The binder covers a broad surface of a bacterial homocysteine S-methyltransferase, where exposed strand edges lie between flanking helices and loops. The binder is a 65-residue miniprotein that pairs its backbone with those edges and rests its own helix alongside.

Target sequence: MSREEARDYHSTQIRTFAGTHADLVTAMTLTNVPEATGIADAAREANVPVVLSFTVETDGRLPSGDALGDAIEAVDRDTNGYPAYYMVNCAHPTHIAPALDPEAEWAERLRGIRANASKLSQAELDEAEVLDRGDPAEFADDHRRLRARFPQLTVLGGCCGTDHRHIDAISRTLSG

Starting binder sequence: MKKFYAVEKTVGDERFIVIFPEDGVSANKKSGDLFILDNADEEEVDGDSVDEINEAIDRAIERYR

Co-folded model of the target and the binder:
């Protein structure tokens, strides 16, 4: 999907959201730069703030193969910084951590994560007979470690496999 | 391939998120410098309807009051 195709594809839905009393729209589980950039174009045309959330594979790269930081920089360059900020979702914290660089200029653009409970790859999860939810206490400790390195990560939640136990653990661990 | 969207509304120091296509609503209060998003309750919302989206946001706000 090209940038222009992505813009056209997403425009109707984004215009609908722009007509509501919501303050902003987040597009989640993005896998490639052209689609992310096209969504940002559609949001700009609709005059609605947008947050873009990428997913990363177990190696910390987007499914397209791009490094996360390169993807953020490319979208910001090509949209003149239109997205309000970026997130990562649908990946385990230990897969997110290697994608991040606290010294990089783009790091301040990444403001949140919605992580998966399981360390399994997407392929392994698809084959699993029972959903791996991991250990909520370990999950929360992973978030504490990320926050220590990236204090700008201020929007935190869970994605696939998480439940109230994971969220309660994060809240207790990080809020003190 | 369908992507998930979320829309957000902030009221005071509370942030309300409605997650689409048909997943539910979550909210969290800012605590210091953090927003910790609860898992959403599932509810069915027509993503093509401004009125239904607004009602879902309003239900989220009302649920946390």
């Amino acid at each position: 999907m090209s940038r222009e195709e992505a813009r056209d594809y997403h425009s109707t839905q984004i215009r609908t959201f722009a007509g509501t009393h919501a303050d902003l729209v987040t597009a989640m589980t993005l896998t490639n730069v052209p689609e992310a950039t096209g969504i940002a174009d559609a949001a700009r045309e609709a005059n609605v703030p947008v947050v873009l959330s990428f997913t990363v594979e177990t190696d910390g790269r987007l499914p397209s193969g791009d490094a996360l930081g390169d993807a953020i920089e490319a979208v910001d360059r090509d949209t003149n910084g239109y997205p309000a900020y970026y997130m990562v979702n649908c990946a385990h914290p230990t897969h997110i951590a290697p994608a991040l660089d606290p010294e990089a200029e783009w790091a301040e653009r990444l403001r949140g994560i919605r992580a998966n409970a399981s360390k399994l790859s997407q392929a392994e999860l698809d084959e699993a007979e029972v959903l791996d939810r991991g250990d909520p206490a370990e999950f929360a400790d992973d978030h504490r470690r990320l926050r220590a390195r990236f204090p700008q990560l201020t929007v935190l939640g869970g994605c696939c496999g998480t439940d109230h136990r994971h969220i309660d653990a994060i809240s207790r661990t990080l809020s003190g | 391939m369908k992507k998930f969207y979320a829309v957000e509304k902030t009221v005071g120091d509370e942030r309300f998120i409605v997650i689409f296509p048909e997943d539910g609503v979550s909210a969290n209060k800012k605590s210091g410098d953090l927003f910790i998003l609860d898992n959403a309750d599932e509810e069915e919302v027509d993503g093509d309807s401004v009125d239904e989206i607004n009602e879902a946001i309003d239900r989220a706000i009302e649920r946390y009051r």

All structures and binding effects here are computed by a model, not measured. Each variant is compared with the reference, the best design up to that point.

## Positions 37 and 48

What do L37D and D48A do together? The binder's Leu37 packs against target Arg114, Val155 and Leu156, while Asp48 grazes Gln13 and Thr16.

The pair is predicted to weaken binding. Asp37 keeps the backbone hydrogen bond to Leu156 and forms a salt bridge with Arg114, but that probably cannot repay the lost hydrophobic packing.

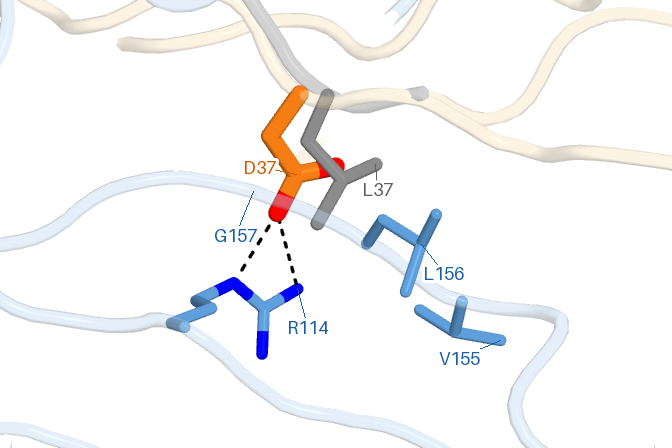
L37D beside target Arg114, Val155 and Leu156, with the old side chain gray, the new one orange and target residues blue. Throughout, dashed lines are the polar contacts of just the one model drawn; the description keeps to bonds found in a majority of the models.

## Positions 8 and 49

How does the binder take E8M with S49H? Its Glu8 pairs through the backbone with target Asp23 and Leu24 and packs on Leu24, while Ser49 brushes Thr16.

Predicted binding weakens. Both new residues keep the old contacts, so the cause is unclear, though neighboring binder Lys9 loses its salt bridge to Asp23.

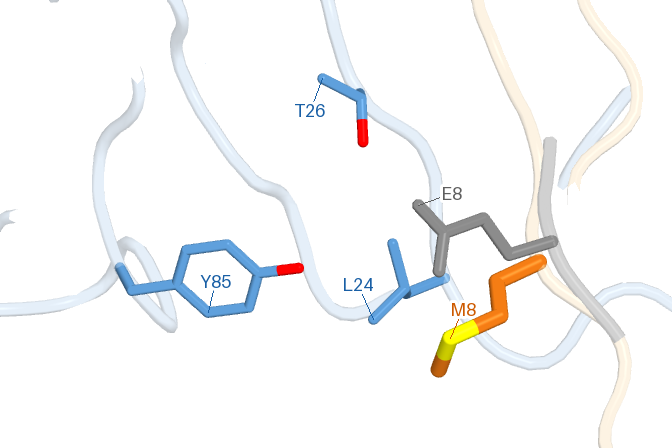
E8M near target Leu24, Thr26 and Tyr85.

## Positions 33 and 35

What follows from D33Q and F35V? Binder Asp33 forms a salt bridge with target Arg147, and Phe35 makes backbone hydrogen bonds to Thr154 and Leu156.

This variant is expected to bind more weakly. Val35 keeps those bonds and adds packing on Val155, but neutral Gln33 only skims Thr154. The missing charge pair is a plausible cost.

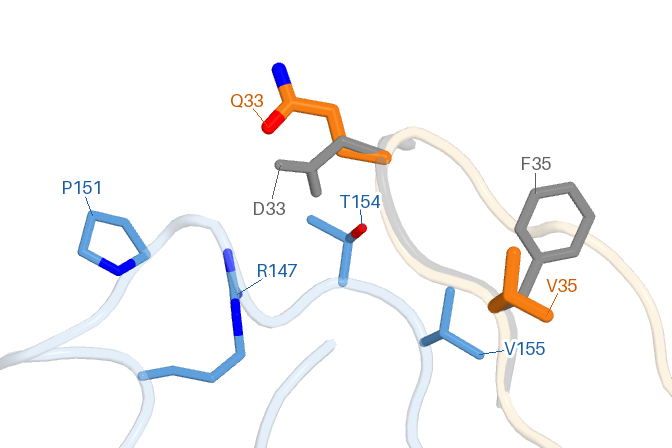
D33Q and F35V with target Arg147, Thr154 and Val155.

## Positions 35 and 54

And F35L with N54D? Binder Phe35 pairs with the target strand, while Asn54, on the binder's helix, rests on target Thr20 and His21 and bonds to the latter's backbone.

The swaps are predicted to weaken binding. Leu35 gains packing on Val155 and Asp54 another hydrogen bond to His21, so any cost may lie elsewhere, as in binder Lys9 losing its salt bridge.

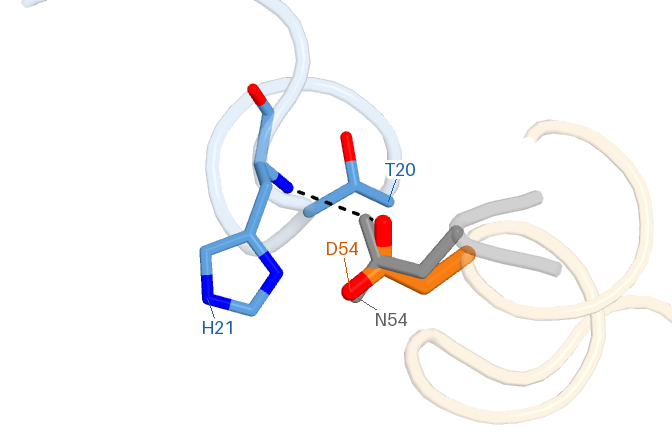
N54D beside target Thr20 and His21.

## Positions 21 and 47

What happens with P21D and G47L? Pro21, in the binder's second strand, has no lasting target contact, and the backbone of loop residue Gly47 hydrogen-bonds to target Gln13.

Together they are predicted to strengthen binding, and this variant becomes the reference. Asp21 forms a salt bridge with Arg114, while Leu47 keeps the Gln13 bond. Pairing the arginine without giving up binder Leu37 may help, though neither swap is tested alone.

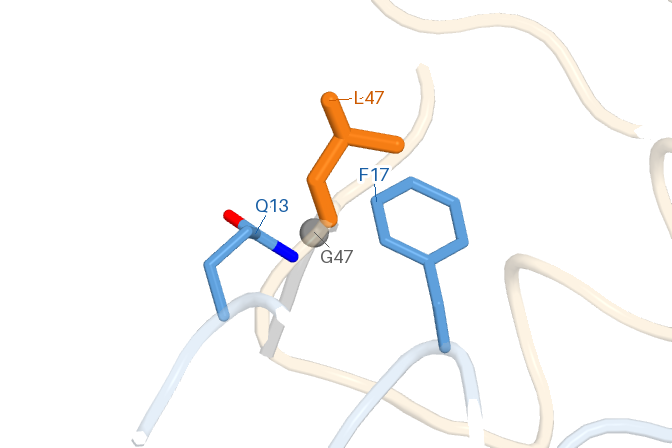
G47L near target Gln13 and Phe17.

## Positions 5 and 36

How do Y5F and I36T compare? Binder Tyr5 lies against target Gln13, Phe17 and Ala27, and Ile36 against Ile170.

Binding is predicted to weaken. Phe5 retains the ring's packing, whereas Thr36 trades Ile170 for a hydrogen bond to Ser171. A polar bond may be a poor substitute for that nonpolar contact.

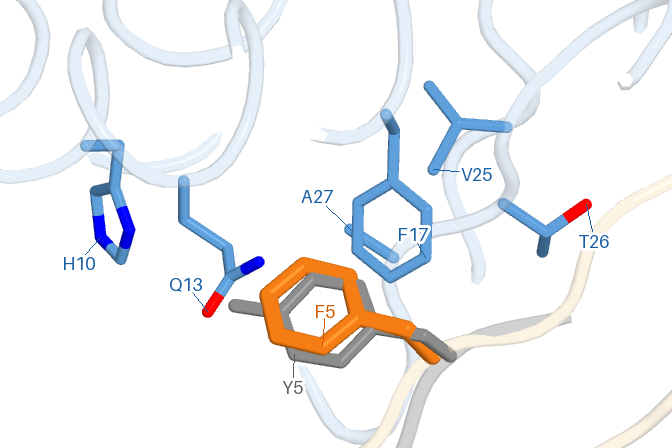
Y5F among target His10, Gln13, Phe17 and Ala27.

## Positions 5 and 37

What about Y5N with L37M? The binder's Tyr5 covers target Gln13, Phe17 and Ala27, and its Leu37 sits on Arg114, Val155 and Leu156.

The model predicts weaker binding. Met37 keeps leucine's contacts and also reaches Gly157, but little Asn5 abandons the ring's packing, which seems the likelier cost.

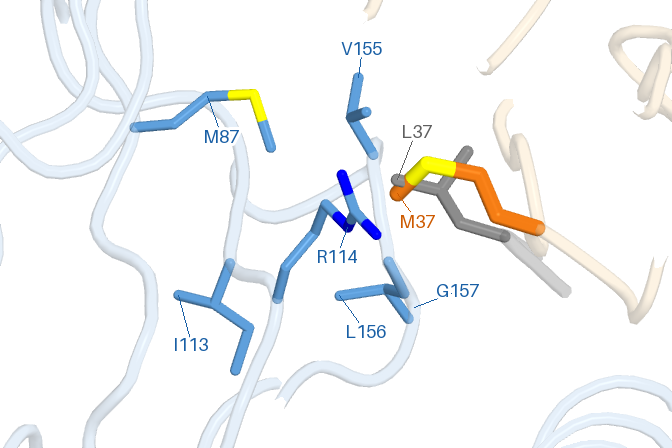
L37M among target Arg114, Val155, Leu156 and Gly157.

## Positions 37 and 39

Where do L37F and N39K lead? Binder Leu37 occupies the patch around target Val155, and Asn39 hydrogen-bonds to both the side chain and backbone of Thr162.

They are predicted to weaken binding. Phe37 extends to Met87 and Gly157, but Lys39 merely brushes Thr162 and Asp163. The lost hydrogen bonds may outweigh the wider packing, or the ring may fit poorly.

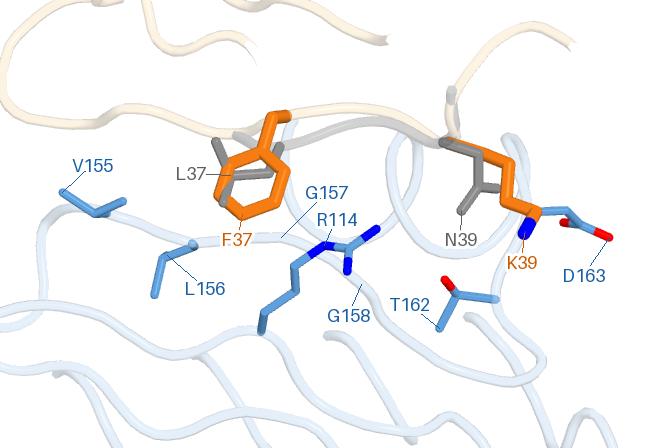
L37F and N39K with target Arg114, Val155, Thr162 and Asp163.

## Positions 20 and 38

What comes of F20T and D38E? Binder Phe20 packs on target Phe17, and Asp38 on Ile167.

Modelled binding falls below the reference. Thr20 still meets Phe17, but offers less nonpolar surface than a ring, and Glu38 hardly reaches Ile167. Either change could loosen the fit.

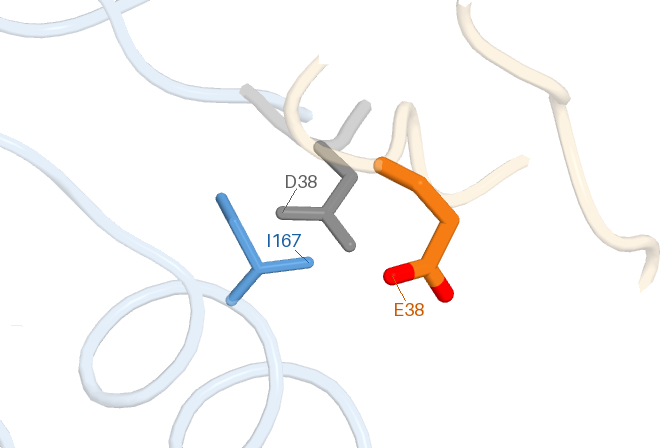
D38E beside target Ile167.

## Positions 4 and 40

How does F4Y fare with A40P? Binder Phe4 pairs with the backbone of target Met28 and packs on its side chain, while Ala40 has no settled contact.

The combination is predicted to strengthen binding and is carried forward. Tyr4 keeps both interactions and adds a hydrogen bond to Arg114, which Pro40 only grazes. The hydroxyl probably helps by adding a polar link without sacrificing the ring.

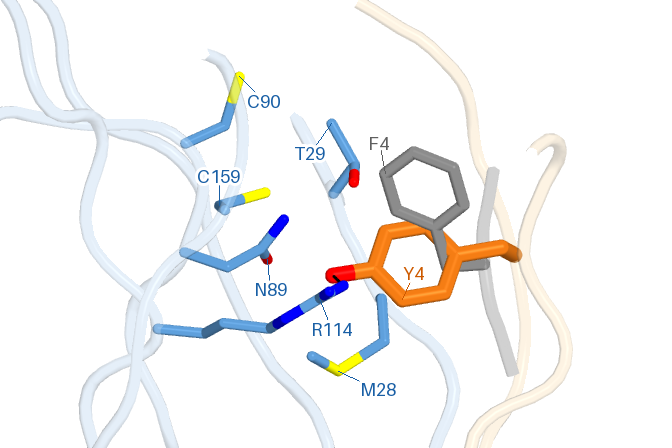
F4Y near target Met28, Asn89 and Arg114.

## Positions 4 and 50

What if Y4F accompanies V50P? Binder Tyr4 bonds to target Arg114, and Val50, in the binder's helix, nestles against Thr16, Gly19 and Thr20.

Weaker binding is predicted. Phe4 cannot make the Arg114 bond, and Pro50 keeps only Thr16. The result fits a useful tyrosine hydroxyl, but the lost helix packing could also explain it.

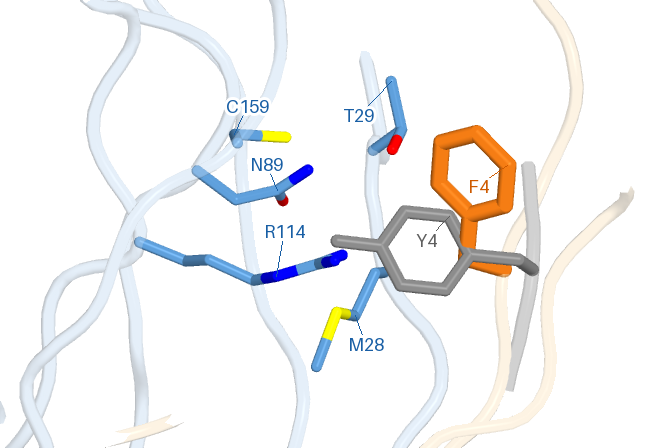
Y4F near target Met28, Asn89 and Arg114.

## Positions 27 and 35

What do A27G and F35Y change? Ala27, in the binder's third strand, makes no regular target contact. Phe35 bonds to the backbone of target Thr154 and Leu156 and, in this reference, packs on Val155.

They are predicted to strengthen binding, giving a new reference. Neither position changes partners, so direct contacts do not explain the gain. Elsewhere, binder Tyr4 bonds to Asn89 and Tyr5 to His10, while Asn39 lets go of Thr162, suggesting a shift in seating.

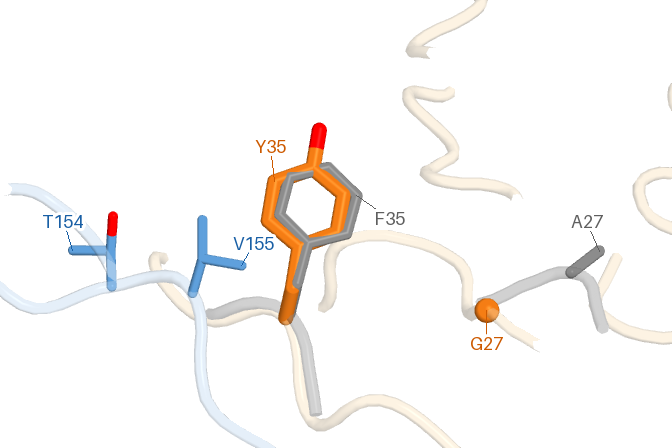
A27G and F35Y, shown with target Thr154 and Val155.

## Positions 37 and 39 revisited

How do L37V and N39V behave? Binder Leu37 packs on target Val155 and Leu156, and Asn39 now lies on Asp163 and bonds to the backbone of His164.

Predicted binding is weaker. Val37 keeps its backbone bond but loses the packing, probably because it is too short. Val39 touches Asp163 and His164 without the hydrogen bond.

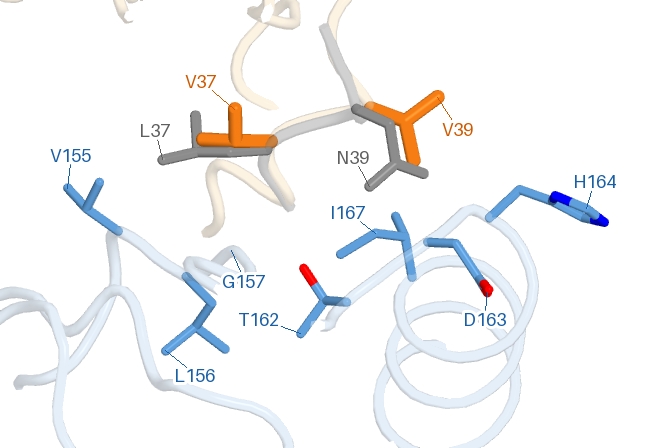
L37V and N39V with target Val155, Leu156, Asp163 and His164.

## Positions 1 and 40

What is the effect of M1I and P40A? Binder Met1 rests on target Thr55 and Cys90, while Pro40 skims Arg114.

Binding is predicted to stay about the same, and the reference stands. Ile1 settles on Thr29, Thr31 and Thr55, and Ala40 has no lasting contact. Unless the swaps cancel, Pro40 matters little, which points toward Tyr4 in their earlier joint gain.

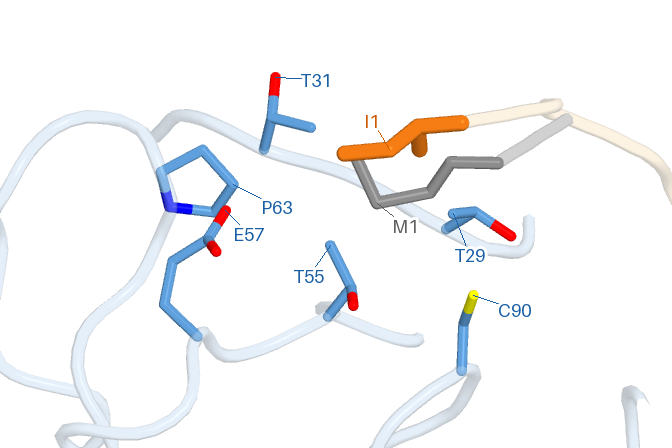
M1I among target Thr29, Thr31, Thr55 and Cys90.

## Positions 6 and 47

How does the interface respond to A6S and L47S? Binder Ala6 pairs with target Thr26, and Leu47 bonds to Gln13, both through the backbone.

The pair is predicted to weaken binding sharply. Both bonds survive, and Ser47 even adds another to Gln13 and touches Phe17. However, binder Tyr4 loses its bonds to Asn89 and Arg114, so the serines may disturb how the binder sits.

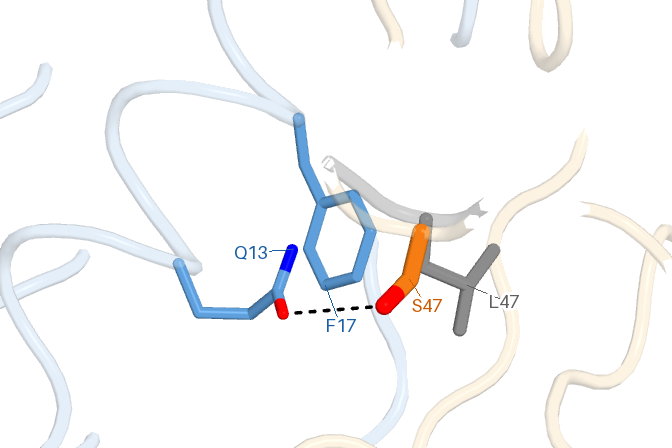
L47S near target Gln13 and Phe17.

## The resulting design

The best design carries F4Y, P21D, A27G, F35Y, A40P and G47L. It is predicted to bind far more strongly than the start, with a confidently modelled interface.

Final binder sequence: MKKYYAVEKTVGDERFIVIFDEDGVSGNKKSGDLYILDNPDEEEVDLDSVDEINEAIDRAIERYR

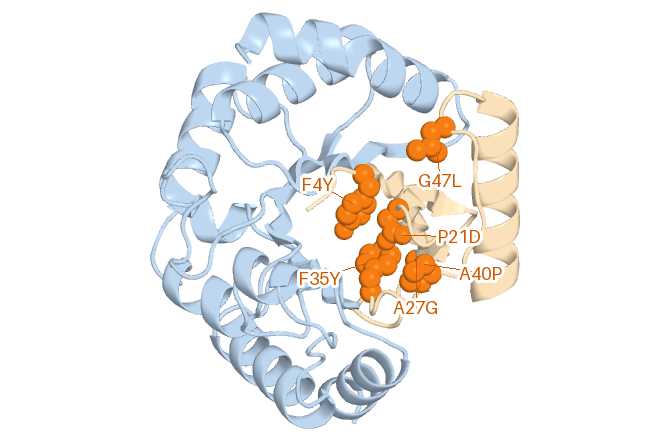
The final complex, with the target pale blue, the binder pale orange and side chains that differ from the start as orange spheres.

The predictions favor a binder that pairs with two target strand edges: binder positions 4, 6, 8 and 10 along Asp23 to Met28, and positions 35 and 37 along Thr154 to Leu156. Target Arg114 appears best served by an acid at binder position 21 and a tyrosine at position 4, which also reaches Asn89.

Around this frame, they favor aromatic rings at binder positions 5 and 20 against target Phe17, isoleucine at 36 on Ile170, leucine at 37 on Val155 and Leu156, and valine at 50 against the helix bearing Thr16. Tyr35, Asn39 and Leu47 are also worth keeping in the binder.

Because the swaps come in pairs, these preferences remain inferences. The predictions argue against shrinking packed side chains or making them polar, and especially against serines at 6 and 47 together. An extra contact often fails to improve predicted binding when another is lost.